A nanobody against a Roseateles surface antigen domain-containing protein

The target is a surface antigen domain-containing protein from Roseateles, possibly a single domain of it, and the binder is a nanobody (VHH). All structures and effects described here are computed predictions, and real binding may differ.

Target sequence: MTLGPPAQAAGWIAALKNTPAESFDDEDLQMFLAAGVKALNAEGTPEVVNWSNPATGAAGRFKELRRTETKDGRTCKRLQIWVSMKKWGEKSSVWMACKSEQGRWGLAAAK

Starting nanobody: DVQLQASGGGSVQAGGSLRLSCVASQNIFKTYLAGWYRQVPGSQRERVALILEGITFYAGSVEGRFTISRDNAKNSIYLQMNNLKPEDSAVYYCRARKKDDYWGQGTQVTVSS

Predicted complex (target, then binder):
């Protein structure tokens, strides 16, 4: 049996590659992850989650586009993620995030 | 004041495993961005793994081999390190950050060929 890479193998770092987020410092990354947590753990009506760091000019947004549940009970969300840095334009990408049995959210590329 | 105590380092052969532990003197890992960093002498400290409320983040070089976890009842985070390579040798530091920023004292990991 040949399996493609699991969502865990893609990891959250993949959402940052080839974007302005490659220059995020630790504070920027903290804000990014905190916003991601807020967006992923929301159970009601999805809202856009914004964050910004005025000290560095880093900013971003998370938007839940779709919420699904697999047959084995895992919650998955289709997310659009924007990242920007003051000197660089804003970039966005779309990812599928699924919650593991241990409660961790992994990312995989979404079509 | 919060203190972080890292432990679990040691010497292993390449391909081996180690499990690092970091115990906080107060229950801060529930809400703080927590994680592990490593440093080789003469180099900048690098981010290895982070955990915040069910989101984990790994450096590309360790993804698939290392797993960060949290046990709020024990005020602890862990780093399970599998398939260790010599380039993983470093002092590993735990960190917890919110508005305050706490670091542990570090624990040495040495991986021999």
């Amino acid at each position: 049996m040949t399996l493609g890479p699991p969502a865990q193998a893609a990891g959250w770092i993949a959402a940052l590659k080839n974007t302005p987020a490659e220059s995020f410092d630790d504070e920027d990354l903290q804000m990014f992850l905190a916003a991601g947590v807020k967006a992923l753990n929301a159970e009601g009506t999805p809202e856009v989650v914004n964050w910004s760091n005025p000290a560095t000019g880093a900013a971003g947004r998370f938007k839940e586009l779709r919420r699904t549940e697999t047959k084995d009970g895992r919650t998955c969300k289709r997310l659009q993620i924007w990242v920007s840095m003051k000197k660089w334009g804003e970039k966005s990408s779309v990812w599928m995030a699924c919650k593991s049995e241990q409660g961790r959210w992994g990312l995989a590329a979404a079509k | 004041d919060v203190q972080l105590q890292a432990s679990g380092g040691g010497s292993v052969q390449a391909g081996g495993s180690l499990r690092l532990s970091c115990v906080a003197s107060q229950n801060i890992f529930k809400t703080y961005l927590a994680g592990w960093y490593r440093q080789v002498p003469g180099s900048q400290r690098e981010r290895v793994a982070l955990i915040l409320e069910g989101i984990t983040f790994y450096a590309g070089s360790v993804e698939g081999r290392f797993t960060i976890s949290r046990d709020n009842a024990k005020n602890s985070i862990y780093l399970q390190m599998n398939n260790l390579k010599p380039e993983d040798s470093a002092v590993y530091y735990c960190r917890a950050r919110k508005k305050d920023d706490y670091w542990g004292q570090g624990t040495q990991v040495t991986v021999s060929s």

Residues are numbered sequentially along each chain, without an antibody numbering scheme. The starting design lies against a largely helical face of the target. In the binder's CDR2, Leu50, Leu52, Ile55 and Phe57 cover a hydrophobic patch that includes target Trp12, Ile13, Leu16, Leu29, Leu33 and Val37, while Gly54 and Thr56 meet the target strand carrying Arg104 and Trp105. On the other flank, framework Arg47 and CDR3 Arg95 form salt bridges with target Asp26, and binder Leu33 and Arg97 touch target Gln30.

Each candidate is one edit to the template, the best design so far, which at first is the starting design.

Candidate 1. Thr56 in the binder's CDR2 rests against target Arg104. Consider T56E, which is predicted to improve binding. Glu56 keeps that contact and adds a salt bridge to the arginine, although the backbone of binder Ile68 loses its hydrogen bond to the same residue. The charge pair probably more than repays the loss. T56E enters the template.

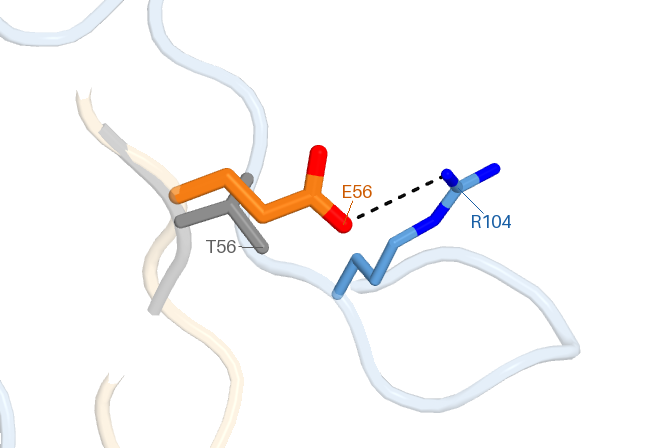
T56E beside target Arg104, with the old side chain in gray, the new one in orange and the target in blue. Throughout, dashed lines are the polar contacts of just the one model drawn; the text follows the consensus of the predictions, so the two can differ.

Candidate 2. Leu50 in CDR2 lies against Leu29 and Leu33 of a target helix. L50Y in the binder greatly weakens predicted binding. The variant has no reliable docked position, so its contacts cannot be read. A plausible explanation is that the site fits leucine's shape closely and cannot take a large ring. Leu50 stays.

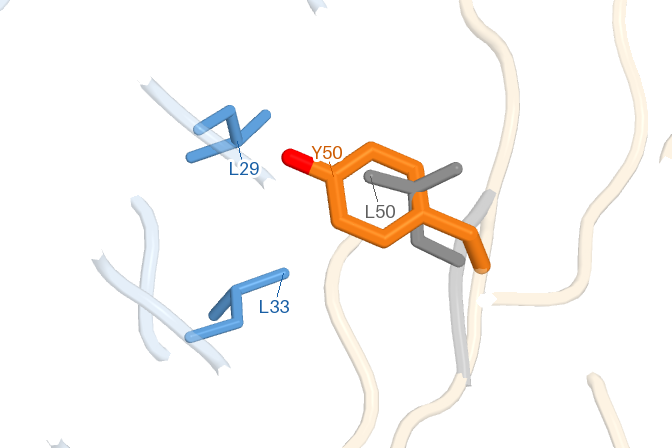
L50Y laid onto the template's pose, with target Leu29 and Leu33.

Candidate 3. Gly54 in CDR2 has only a backbone hydrogen bond to the backbone of target Trp105. With G54D introduced, predicted affinity rises. Asp54 preserves that bond and adds a salt bridge to target Lys99, hydrogen bonds to Asn41 and Trp105, and packing against Arg104 and Trp105. The carboxylate seems to satisfy polar groups that glycine leaves unattended. The template now carries T56E and G54D.

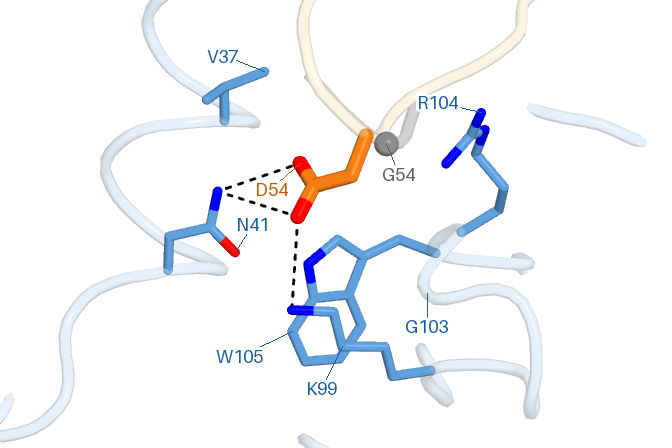
G54D among target Val37, Asn41, Lys99, Gly103, Arg104 and Trp105.

Candidate 4. Phe57 in CDR2 nestles among target Trp12, Ile13, Leu16, Leu29 and Leu33. Predicted binding by the F57W variant trails that of the template. Trp57 retains only Ile13 from this cluster. A backbone hydrogen bond appears between binder Glu56 and target Trp12, but binder Tyr37 leaves target Asp26. The indole is probably too large to settle where the phenyl ring sits, and the edit is dropped.

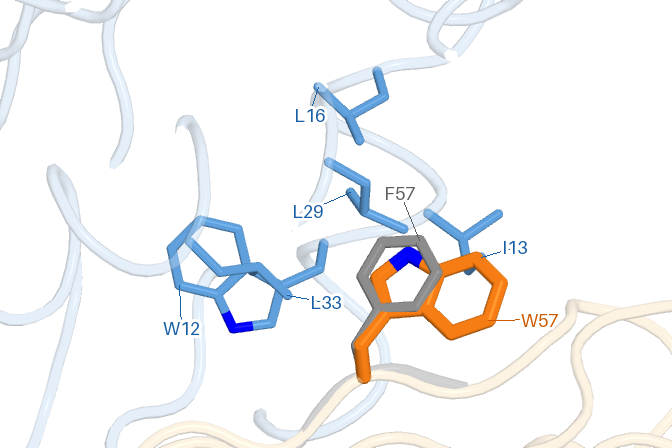
F57W with target Trp12, Ile13, Leu16, Leu29 and Leu33.

Candidate 5. In the current template, binder Leu50 touches target Leu29. Consider L50T, which is expected to worsen binding severely. No dependable pose emerges. Threonine is shorter, more polar and branched next to the backbone, so it may be unable to reproduce leucine's fit. The template is unchanged.

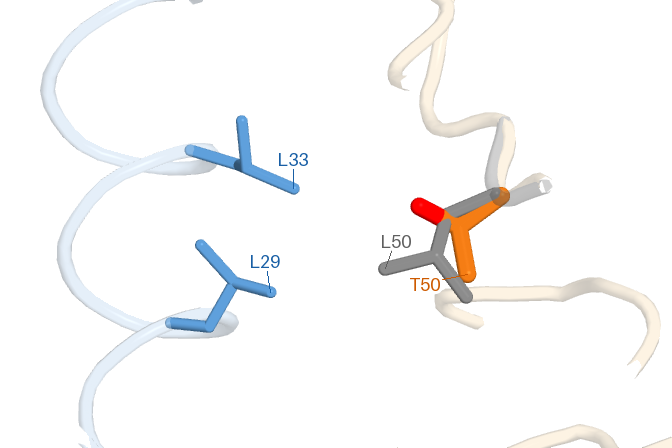
L50T superimposed on the template's pose, near target Leu29 and Leu33.

Candidate 6. L50I replaces the same leucine, which contacts target Leu29, with its isomer. This edit sharply weakens modelled binding. Ile50 reaches both target Leu29 and Leu33, but packing is lost elsewhere: binder Leu52 from target Val37, Asp54 from Trp105, and Arg97 from Gln30. Hydrophobicity alone thus appears insufficient, and moving the branch may change how the whole binder seats. Leucine is kept.

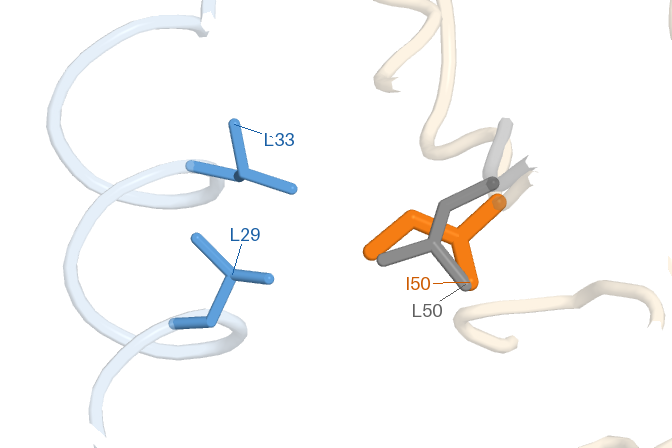
L50I against target Leu29 and Leu33.

Candidate 7. Binder Phe57 again starts in contact with target Trp12, Ile13, Leu16, Leu29 and Leu33. With F57G introduced, computed affinity falls steeply. Gly57 only grazes target Ala10, Trp12 and Ile13. Binder Leu50 gains target Ile13 and Glu56 gains a backbone hydrogen bond to Trp12, but the Asp54 salt bridge to target Lys99 breaks, Ile55 leaves Trp12 and Tyr37 leaves Asp26. Removing the ring likely empties the hydrophobic patch and unsettles the loop. Phe57 remains.

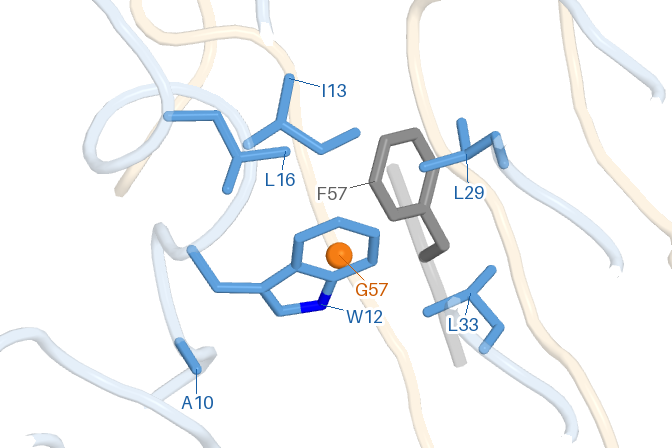
F57G with target Ala10, Trp12, Ile13, Leu16, Leu29 and Leu33.

Candidate 8. Ile55 in CDR2 fits among target Trp12, Gly36, Val37 and Trp105. The I55S variant is predicted to bind far more weakly than the template. It cannot be placed on the target with confidence. A small, polar serine presumably leaves this nonpolar hollow unfilled, and the edit is not taken forward.

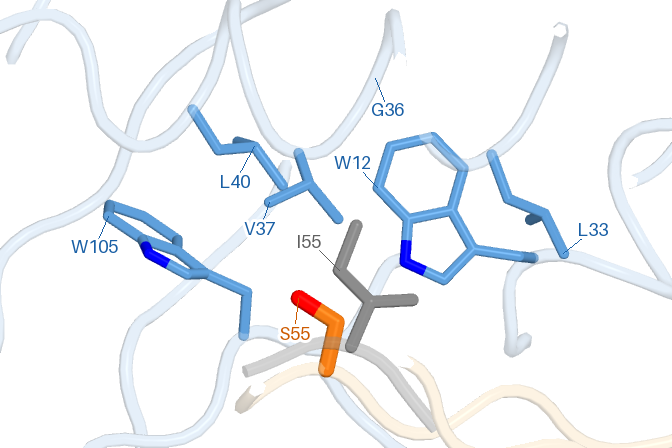
R-group change I55S near target Trp12, Leu33, Gly36, Val37, Leu40 and Trp105.

Candidate 9. Arg97 in CDR3 lies along target Glu27 and Gln30 and hydrogen-bonds to the glutamine. Consider R97S, which is predicted to worsen binding. Ser97 hardly reaches target Gln30, and a new contact between binder Glu63 and target Ala10 does not compensate. Arginine's length, and perhaps its positive charge near an acidic stretch, seems useful here. Arg97 is retained.

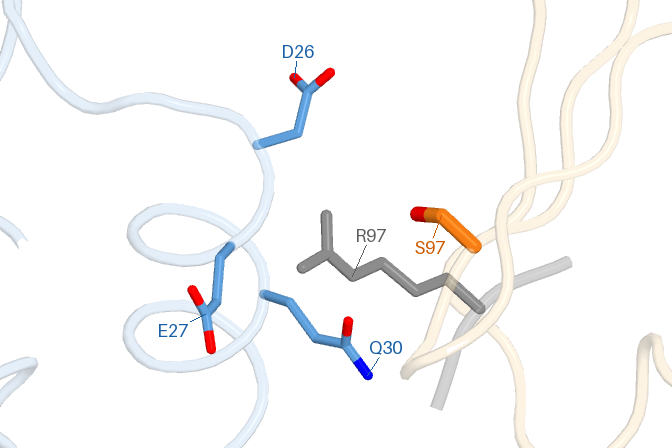
R97S facing target Asp26, Glu27 and Gln30.

Candidate 10. Lys98, next along CDR3, hydrogen-bonds through its backbone to target Gln30. K98Y in the binder weakens predicted binding. Tyr98 loses that bond and just brushes the glutamine, although binder Tyr37 gains a hydrogen bond to target Asp26. Since the lost bond belongs to the backbone, the side chain may act indirectly by shifting the loop. The template keeps Lys98.

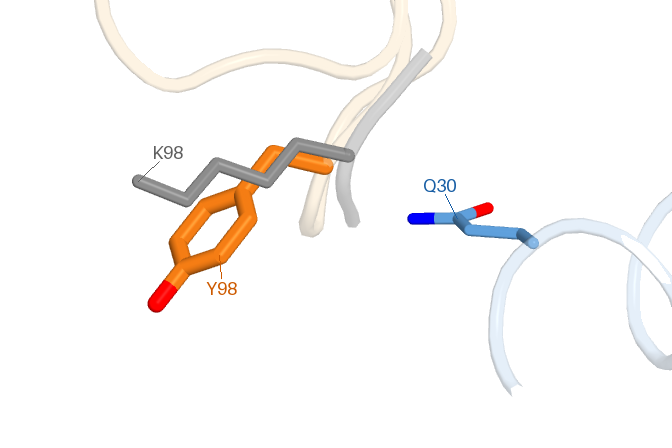
K98Y beside target Gln30.

Candidate 11. Binder Asp54 pairs with target Lys99, hydrogen-bonds to Asn41 and Trp105, and lies against Arg104 and Trp105. With D54T introduced, expected affinity drops markedly. Only the backbone bond to target Trp105 survives. A neutral, branched threonine apparently offers neither the charge nor the geometry for this network. Asp54 stays.

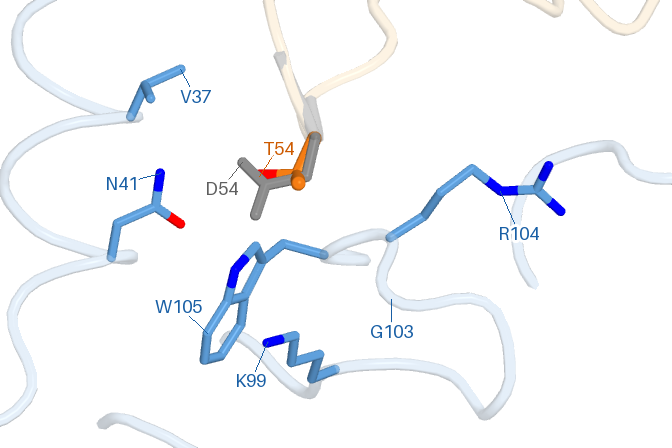
D54T among target Val37, Asn41, Lys99, Gly103, Arg104 and Trp105.

Candidate 12. The binder's own Leu33, in CDR1, touches only target Gln30. Predicted binding by the L33Y variant surpasses that of the template. Tyr33 spreads over target Leu29, Gln30 and Leu33 and hydrogen-bonds to Asp26. Binder Tyr37 also gains a hydrogen bond to that aspartate, while Leu52 loses target Val37. Tyrosine likely suits this border between nonpolar and acidic surface, with a ring for one and a hydroxyl for the other. L33Y joins T56E and G54D in the template.

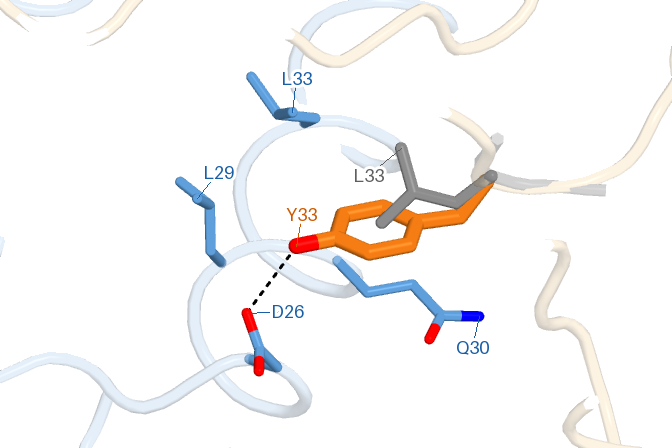
L33Y with target Asp26, Leu29, Gln30 and Leu33.

Candidate 13. Binder Ile55 now contacts target Trp12, Gly36 and Val37. Consider I55V, which is expected to worsen binding greatly. Val55 keeps target Trp12 and Val37 and trades Gly36 for Trp105, while binder Glu56 gains a backbone hydrogen bond to Trp12. These modest changes do not explain so large a drop, though both valine and serine may be too short to fill the space by Gly36. Isoleucine is retained.

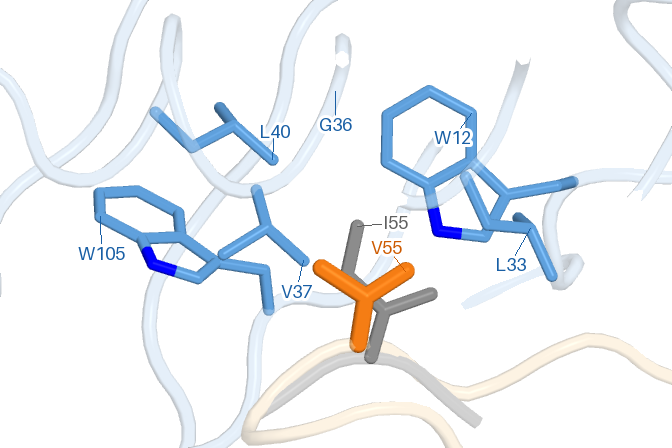
I55V near target Trp12, Leu33, Gly36, Val37, Leu40 and Trp105.

Candidate 14. Binder Leu50 still rests on target Leu29. L50D in the binder drastically weakens predicted binding. The resulting pose is too uncertain to interpret. Aspartate branches where leucine does, but burying its charge against a hydrophobic helix is probably costly. With the other replacements, this suggests that both leucine's shape and its nonpolar character matter. The edit is discarded.

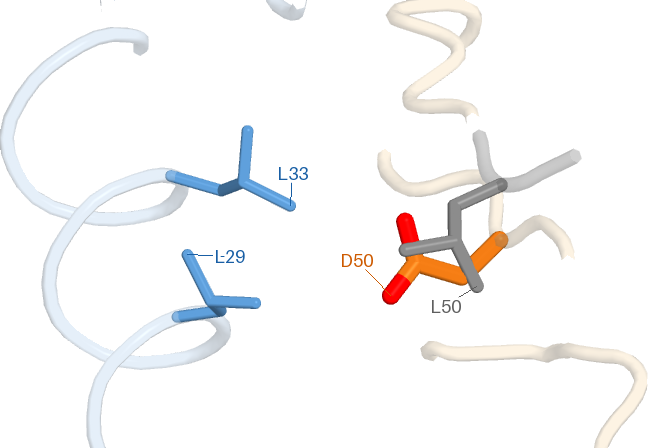
L50D beside target Leu29 and Leu33.

Candidate 15. Tyr58 in CDR2 only skims target Ala9, Ala10 and Ile13. With Y58F introduced, modelled affinity holds about steady. Phe58 remains in light contact with target Ile13, and binder Ile55 picks up target Trp105. The hydroxyl seems to contribute little at this edge of the interface. With no clear gain, the template keeps Tyr58.

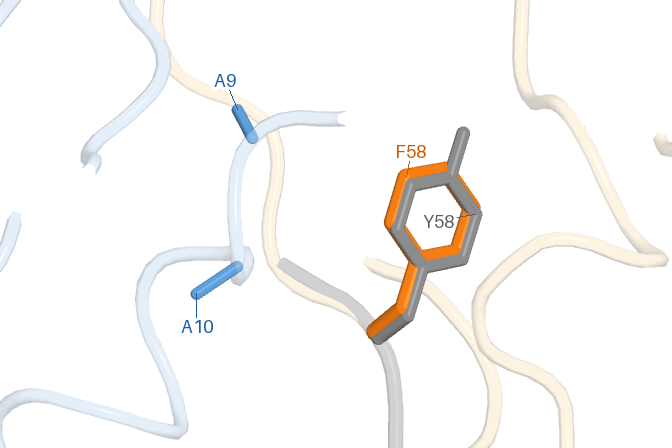
Y58F near target Ala9 and Ala10.

Candidate 16. Binder Asp54 holds its salt bridge to target Lys99, its hydrogen bond to Asn41, and its backbone bond and packing with Trp105. Predicted binding by the D54N variant falls far behind that of the template. Asn54 keeps both hydrogen bonds and adds one to the backbone of target Gly103, but loses the salt bridge and the packing. Binder Ile55 gains target Leu40, and a close approach of like charges between binder Arg70 and target Arg104 disappears, yet these changes do not make up the difference. Because asparagine nearly matches aspartate in shape, the negative charge is the likely reason Asp54 does better than asparagine, threonine or glycine. Asp54 is kept.

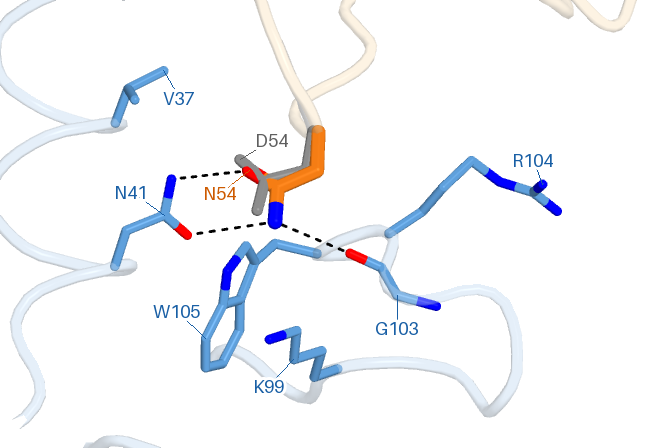
D54N among target Val37, Asn41, Lys99, Gly103, Arg104 and Trp105.

The best design overall is candidate 12, carrying L33Y, G54D and T56E. It is predicted to bind far better than the starting design, and its interface is modelled with confidence.

Final nanobody: DVQLQASGGGSVQAGGSLRLSCVASQNIFKTYYAGWYRQVPGSQRERVALILEDIEFYAGSVEGRFTISRDNAKNSIYLQMNNLKPEDSAVYYCRARKKDDYWGQGTQVTVSS

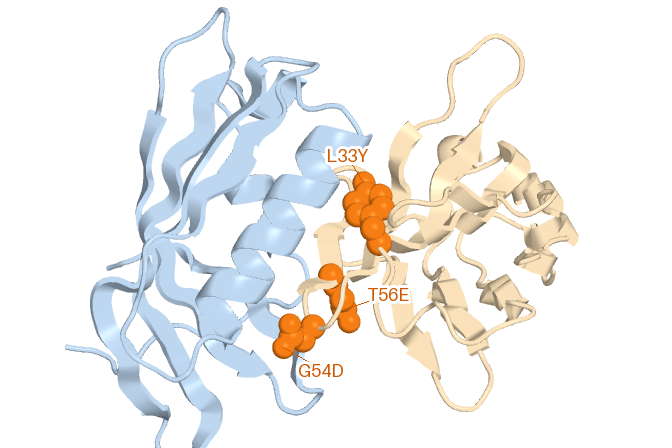
The whole final complex, with the target in pale blue, the binder in pale orange and the side chains that differ from the start as orange spheres.

The predictions favor a closely fitted hydrophobic center on this target: binder Leu50 against target Leu29, Ile55 against Trp12, Gly36 and Val37, and Phe57 in the cluster of Trp12, Ile13, Leu16, Leu29 and Leu33. Every replacement tried at these positions lowers predicted binding, including the conservative L50I, I55V and F57W.

Around that center, they favor complementary polar groups. The target's basic strand residues are best met by acids, with binder Asp54 pairing with Lys99 and Glu56 with Arg104. The flank around target Asp26, Glu27 and Gln30 suits a tyrosine at binder position 33 and a long, basic side chain at 97, with Lys98 preferred over tyrosine beside it. Binder Tyr37, Arg47 and Arg95 also engage Asp26, though none is tested by an edit, and position 58 accepts either tyrosine or phenylalanine. The changes the predictions argue against are resizing, rebranching or adding polarity to the hydrophobic center, removing the charge at position 54, and shortening Arg97.